Substitutions in a minibinder against a Persicimonas caeni DUF559 protein

The site on this DUF559 domain-containing protein from Persicimonas caeni posed a mixed chemical problem. Valines and a tyrosine offered nonpolar surface, a neighboring loop exposed backbone groups available for hydrogen bonding, and charged side chains lay around both. A binder had to cover the greasy part while accommodating the polar groups.

Target sequence: MRHQYTHRKALAERAKTLRKNQTKPERRLWSKLRKKQLDGRKFRRQYILEPFIVDFYCTSCRIAVEVDGPGHHNEEQARRDERRDELLAEKHGVRVLRFDVVEIYSEIDAVLEQIREACEEAEEAEEVEEE

Starting binder, 80 residues: SLQEKIEEAERDYASNTERMERFKQVLPDGQVNYPKAVRAGRVSRAKANEILGQMAELVVQFEQVVAQRLRKLLALRAQQ

The two are predicted to dock like this:
């Protein structure tokens, strides 16, 4: 028996809305990741990793990238982020990198280098397992 | 407890004030010299104006967040 789950449809529509209404810091980072600009790696925007949607995701590396805007920073949010990151690692094998909007505008090259390094680490670990 | 909520609100206010000040320092300190980049042909005038406008909008957002955190702190302190 095949089911079309209501929450999955809601997530898909929410992801479509988020892609349409991307924040300006997100657009700035996307301009550097799109079209495989990070050494040939493909990133997707507002990618569904049920039950979550992440800002950017590299499927081959299983790296998620999240951008924190001005209103994101408080201790309650930090606790939710920690639990969210744990669930992403447990359910999907995904590592989350989180960057502040300050870094996006003042240190974009350093942000890109950290993303590249995480992707390289993931690729290196995969090579060891393949033997 | 009320005291724990007050302490959390104090930390949130302080940390967001620090974030705002860090961001403002990026703007005045000229991390990116857009007039020079436009003259050198590295960035179009339209692109430079777009980025500067985005940064100005973000300063307003940071100020609103800091104000929100302060209002929350003061409201909690009034309950003591």
């Amino acid at each position: 028996m095949r089911h079309q789950y209501t929450h999955r449809k809601a997530l898909a529509e929410r992801a479509k809305t988020l892609r349409k209404n991307q924040t300006k810091p997100e657009r700035r980072l996307w301009s550097k990741l799109r079209k495989k600009q990070l050494d040939g790696r493909k990133f997707r925007r507002q990618y569904i990793l049920e039950p979550f949607i992440v800002d950017f995701y590299c499927t081959s590396c299983r790296i998620a990238v999240e951008v924190d805007g001005p209103g994101h920073h408080n201790e309650e949010q930090a606790r939710r982020d920690e639990r969210r990151d744990e669930l992403l690692a447990e359910k999907h094998g995904v590592r989350v990198l989180r960057f502040d909007v300050v870094e996006i505008y003042s240190e974009i090259d350093a942000v890109l280098e950290q993303i590249r390094e995480a992707c390289e680490e993931a690729e290196e670990a995969e090579e060891v397992e393949e033997e | 407890s009320l005291q724990e909520k007050i302490e959390e609100a104090e930390r949130d206010y302080a940390s967001n004030t620090e974030r705002m000040e860090r961001f403002k320092q990026v703007l005045p300190d000229g991390q990116v010299n857009y007039p020079k980049a436009v003259r050198a042909g590295r960035v179009s005038r339209a692109k430079a104006n777009e980025i500067l406008g985005q940064m100005a909008e973000l300063v307003v957002q940071f100020e609103q967040v800091v104000a929100q955190r302060l209002r929350k702190l003061l409201a909690l302190r009034a309950q003591q």

The binder met the site with two helices. Helix 1 ran from target E75 past the G69 to N74 loop and on to V102, Y105 and S106. Helix 2 lay against target K24, P25, P70, V101 and Y105. All structures and changes in binding described here came from computation, not experiment. Substitutions were made in the binder, and each design was compared with the working design, the best one up to that point.

The first design combined Y13L, V65T and R69Y and scored about level with the starting binder, which stayed in place. Position 13 had no steady contact with the target, and T65 touched target P70 as valine had. Binder R69 had hydrogen bonded to the backbone of target G71 and H73, whereas tyrosine rested against target N74 and hydrogen bonded there. One polar attachment may simply have replaced another.

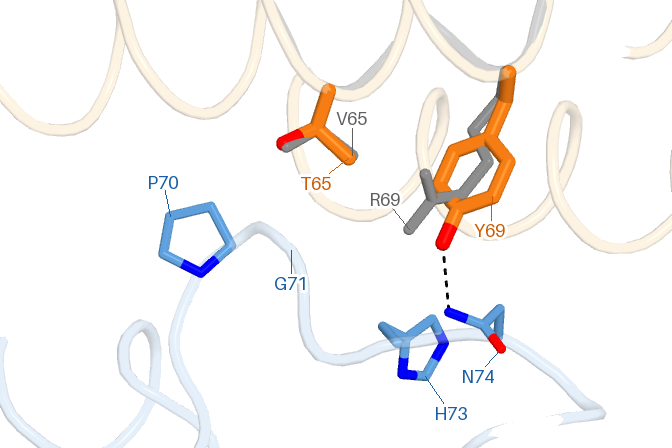
R69Y and V65T near target P70, G71, H73 and N74, with old side chains in gray, new ones in orange and target residues in blue. Dashes in these pictures mark polar contacts in a single prediction; the discussion ignores those that don't recur across predictions.

Y34I, Q54E and R69Y together were predicted to strengthen binding, and this became the working design. Y69 again engaged target N74, while I34 gave up the tyrosine's faint contact with target R28. Like glutamine, E54 lay against target K24 and Y105 and hydrogen bonded to Y105. Its negative charge may have suited the nearby lysine, although no salt bridge appeared and no substitution could be credited alone.

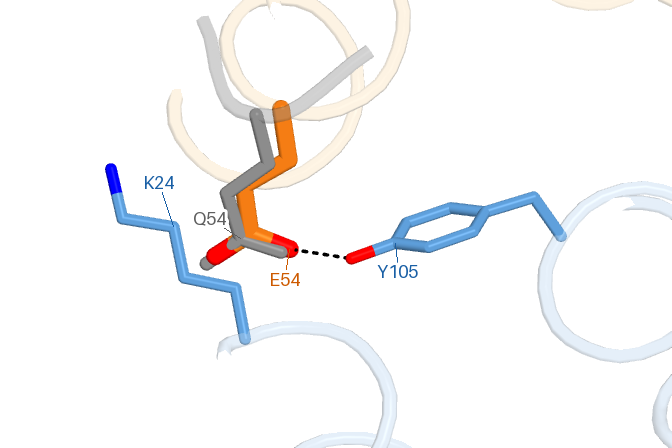
Q54E beside target K24 and Y105.

A design with S15T, I51W and E54W scored far below the working design. It could not be placed reliably on the target, so its contacts were unknown. Binder S15 had hydrogen bonded to target H73, and both I51 and E54 had touched target Y105. Two tryptophans so close to that ring may have crowded it.

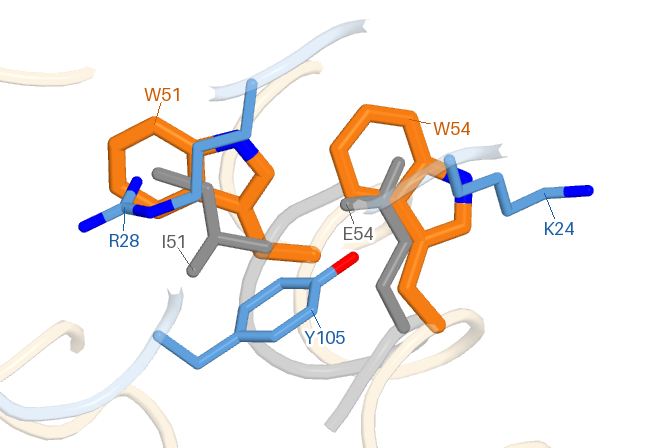
E54W and I51W near target K24, R28 and Y105.

E8V alone made no appreciable difference to predicted binding and was set aside. In helix 1, the glutamate had formed a salt bridge with target R79 but also sat against the like-charged target E75. Valine only grazed E75, and binder R19 lost its nonpolar contact with target P70. Removing an attraction and a repulsion together probably left little net change.

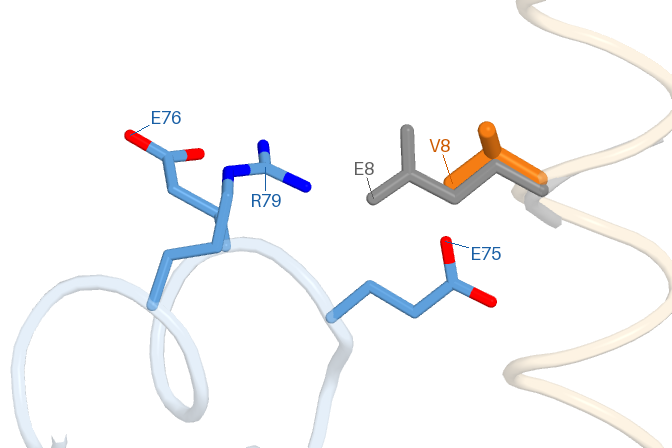
E8V near target E75, E76 and R79.

The combination of R11M, N16D and L58F was computed to be highly unfavorable, and its binding geometry was unresolved. Methionine could not preserve binder R11's salt bridge with target E75, and aspartate lacked the donor group with which N16 could bond to the target H73 backbone. Phenylalanine may also have fitted poorly where L58 had nestled among target P70, V101 and Y105.

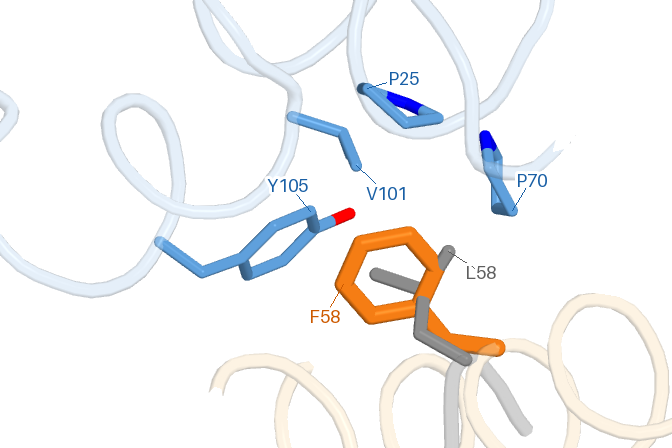
L58F, laid onto the earlier design's pose, with target P25, P70, V101 and Y105.

With N33D, the design scored essentially the same, and the substitution was not kept. Neither side chain at this helix 1 position made steady contact with the target, so the added charge presumably had little to act on.

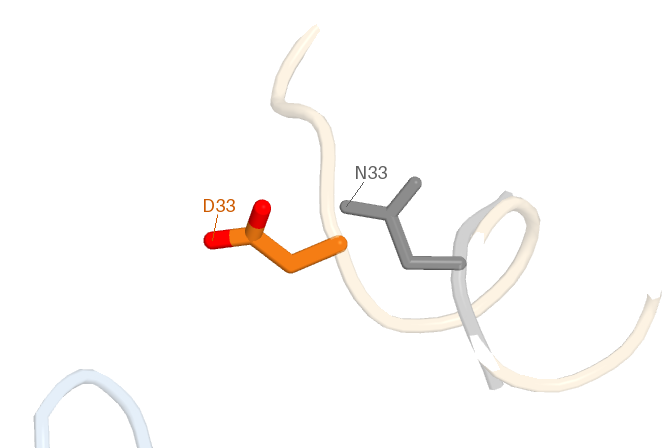
N33D, with no target residue close enough to be drawn.

R11V, S15Y and L58T were predicted to weaken binding sharply, and no dependable model of the complex emerged. The salt bridge from position 11 to target E75 was again impossible, and a large ring replaced the serine that had bonded to target H73. Threonine, shorter and more polar than leucine, seemed a poor match for target P70, V101 and Y105, but the causes could not be separated.

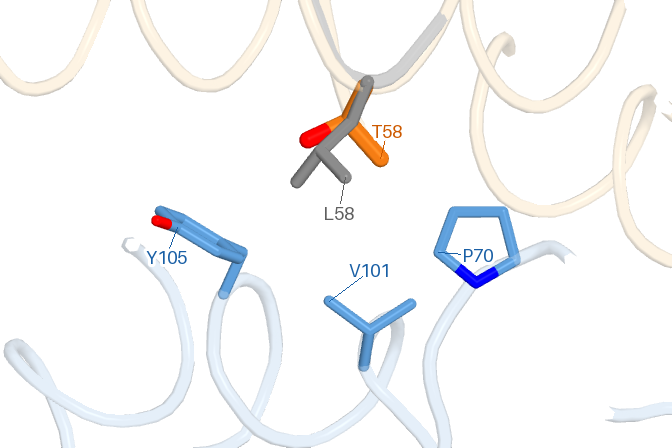
L58T, laid onto the earlier design's pose, with target P70, V101 and Y105.

A design carrying E8V, M20R and F23M scored far above the working design and replaced it. V8 lay against target E75, and position 20 had no steady target contact before or after. Binder F23 had touched target V102 and Y105; methionine kept only V102, while binder V26 gained contact with Y105. Binder S15 lost its hydrogen bond to target H73, and N16 its side-on contact there. Since E8V alone had been neutral, the gain probably involved M20R or F23M. The flexible methionine may have let helix 1 settle more comfortably.

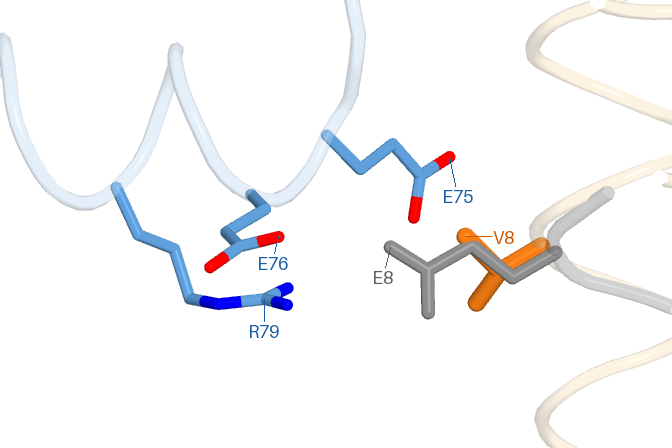
E8V with target E75, E76 and R79.

P28V was computed to be favorable and was carried forward. Neither residue made steady contact with the target, so the interface did not explain the gain. Proline lacks a backbone NH and often distorts helices, and replacing it may have steadied helix 1 just beyond binder M23 and V26.

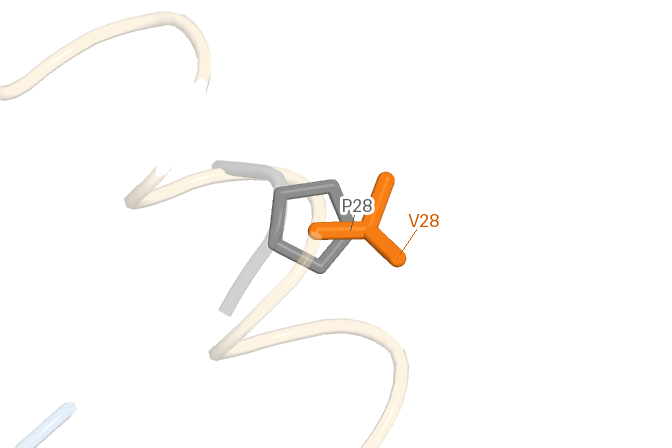
P28V, with no target residue within drawing range.

M23V was predicted to weaken binding, so methionine stayed. Both side chains touched target V102, leaving no obvious lost contact to blame. Valine is shorter and less suited to a helix, and it may have filled the space less well.

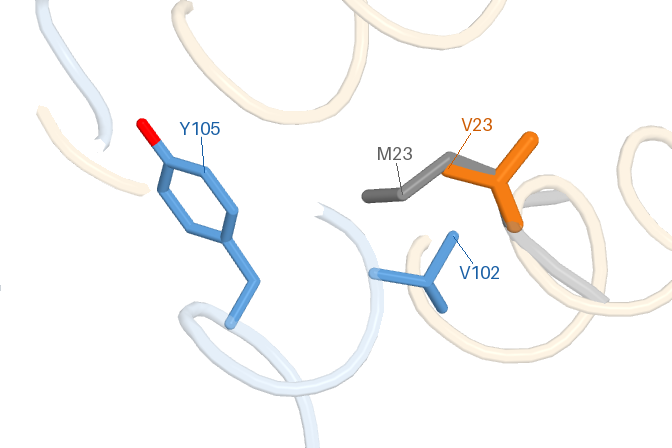
M23V beside target V102 and Y105.

N16K, E57D and F62L together scored far below the working design. K16 still hydrogen bonded to the target H73 backbone and added H72, and D57 preserved the salt bridge with target K24. In helix 2, however, F62 had spanned target P70, V101 and V102, while leucine reached only P70. Binder R22 gained a salt bridge with target E107 and M23 touched target Y105, but these additions apparently could not make up for the lost coverage of the valines.

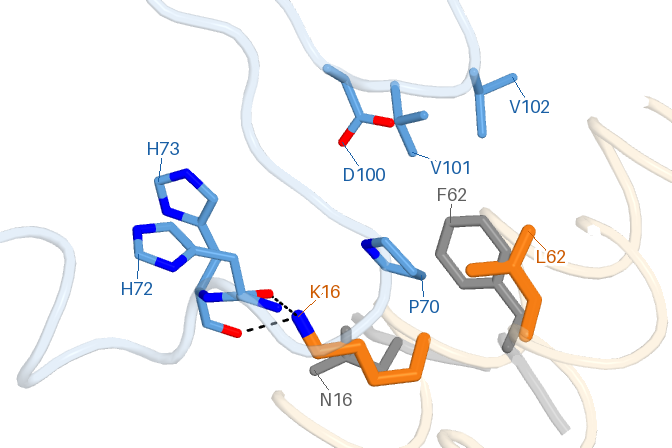
F62L and N16K near target P70, H72, H73, D100, V101 and V102.

The set R19I, E54D and F62Y proved unfavorable in the computation. Binder R19 had hydrogen bonded to the backbone of target G69 and P70, lain against P70 and H73, and formed a salt bridge with D100. Isoleucine retained only the H73 contact. Y62, like leucine before it, touched target P70 but neither valine. D54 added a salt bridge with target K24, and binder R22 took over target D100, yet the losses at 19 and 62 seemed to outweigh both.

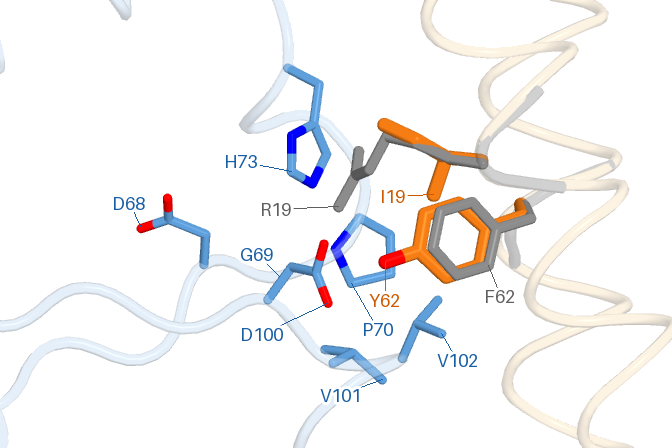
R19I and F62Y near target D68, G69, P70, H73, D100, V101 and V102.

Introducing R11Y, D12K and R22L weakened predicted binding. Y11 and K12 both rested against target N74, but the salt bridge from R11 to target E75 and the hydrogen bond from D12 to its backbone were gone. L22 only brushed target V102, though binder M23 gained target Y105. Hydrogen bonds from binder N16, R19 and Y69 to target H73, P70 and N74, respectively, also disappeared. Relieving the like-charge pairing of D12 with E75 apparently did not offset a looser hold on the loop.

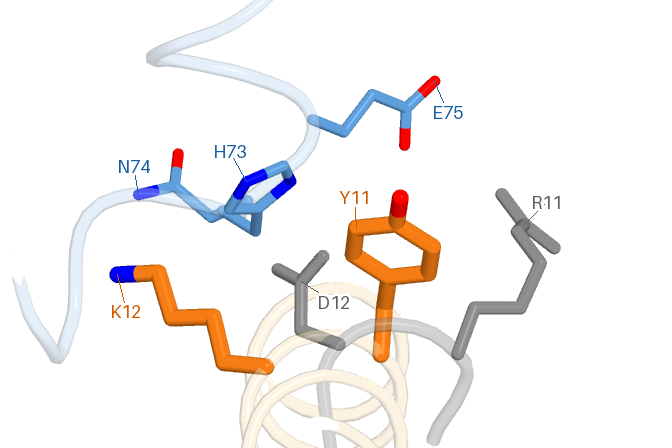
D12K and R11Y near target H73, N74 and E75.

On its own, V26S scored far below the working design. The helix 1 valine had sat against target Y105 and S106, whereas serine made only glancing contact with V102 and S106. A small polar side chain probably left the tyrosine poorly covered, making this the clearest evidence for a nonpolar requirement at a single position.

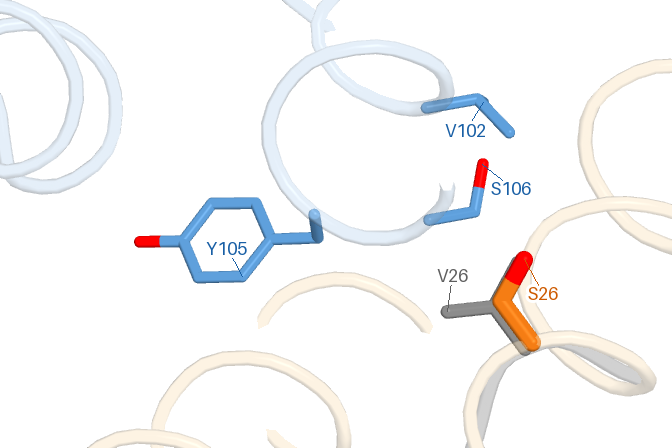
V26S beside target V102, Y105 and S106.

P35A, A46E and K72Y were jointly predicted to weaken binding. None of these positions steadily touched the target before or after, so contacts offered no explanation. An effect on the binder's own fold was possible, and removing a proline was evidently no guarantee of a gain.

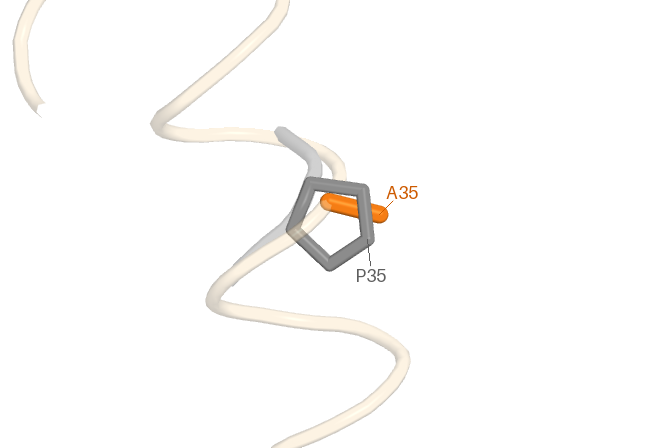
P35A, with no target residue near enough to be shown.

D12G, L58A and Q61Y were computed to be strongly unfavorable. Binder L58 had touched target P25, P70, V101 and Y105, but alanine reached only Y105. Y61 met target P25 in place of glutamine's P70, and G12 lost the contacts with target N74 and E75. The binder shifted: V8 and R11 left target E75, N16 moved from the target H73 backbone to P70, and S15 came against H73. Shrinking the central leucine and putting glycine in a helix could each have unseated it.

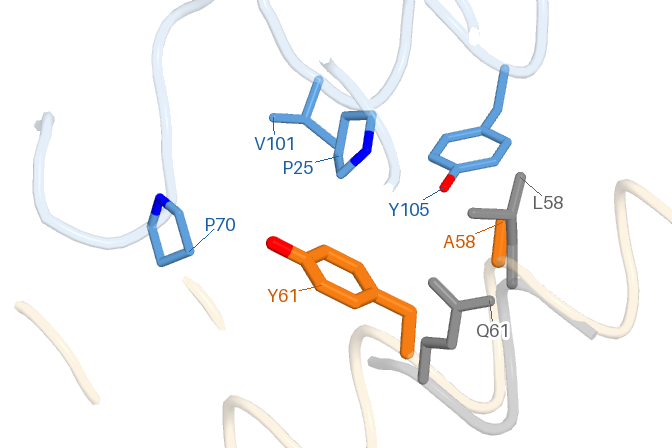
L58A and Q61Y with target P25, P70, V101 and Y105, the old binder laid onto the new pose.

A large drop in predicted binding followed R11Y, Q61E and V65Y. Y11 made no steady target contact, forfeiting the salt bridge with target E75, although binder D12 no longer sat near that like charge. E61 and Y65 both stayed against target P70, Y65 also reached G71, and binder M23 gained target Y105. The lost bridge, a new charge beside the proline or extra bulk against the loop might each have contributed.

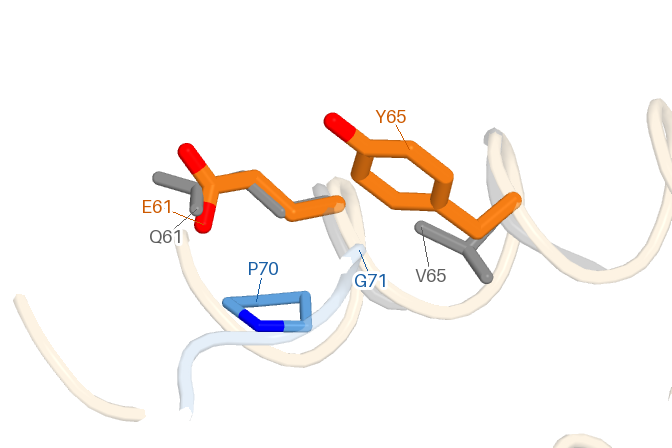
V65Y and Q61E beside target P70 and G71.

The design with R11N, N16H and E54Y scored well below the working design, by a large margin. N11 did not reach target E75, and binder D12 again moved away from that charge. H16 kept the hydrogen bond to the target H73 backbone, added one to P70 and lay against G71 and H73. Y54 still touched target K24 and Y105 but no longer hydrogen bonded to Y105, and binder L58 lost target P70. Extra loop contacts apparently did not compensate for these losses.

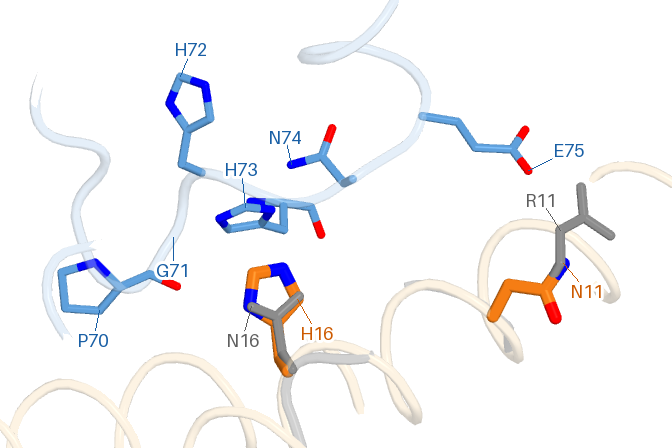
N16H and R11N near target P70, G71, H72, H73, N74 and E75.

The best design overall was the one obtained on adding P28V. It carried E8V, M20R, F23M, P28V, Y34I, Q54E and R69Y, scored far above the starting binder and had a confidently predicted interface.

Final binder: SLQEKIEVAERDYASNTERRERMKQVLVDGQVNIPKAVRAGRVSRAKANEILGEMAELVVQFEQVVAQYLRKLLALRAQQ

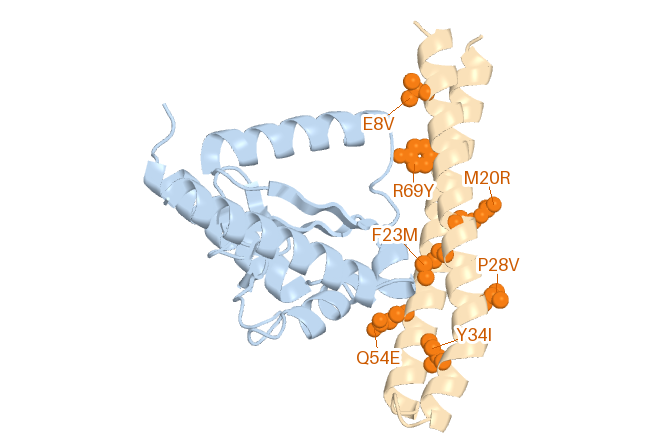
The final complex, with the target in pale blue, the binder in pale orange and side chains that differ from the start as orange spheres.

The predictions favored closely fitted nonpolar side chains over target P70, V101, V102 and Y105. On the binder, that meant valine rather than serine at 26 and methionine rather than valine at 23, both tested singly, along with leucine at 58 and phenylalanine at 62, supported only by combined substitutions. Away from the interface, they favored valine over proline at 28.

Around that patch, the favored designs kept binder R11 paired with target E75, R19 with target D100 and the loop backbone, and E57 with target K24. Binder D12 and N16 hydrogen bonded to the target backbone, E54 to target Y105 and Y69 to target N74. Every design lacking R11 scored lower, though each carried other changes too. The predictions argued against small or polar replacements in the nonpolar patch, bulky aromatics at binder 54, and giving up established contacts for extra hydrogen bonds or salt bridges elsewhere.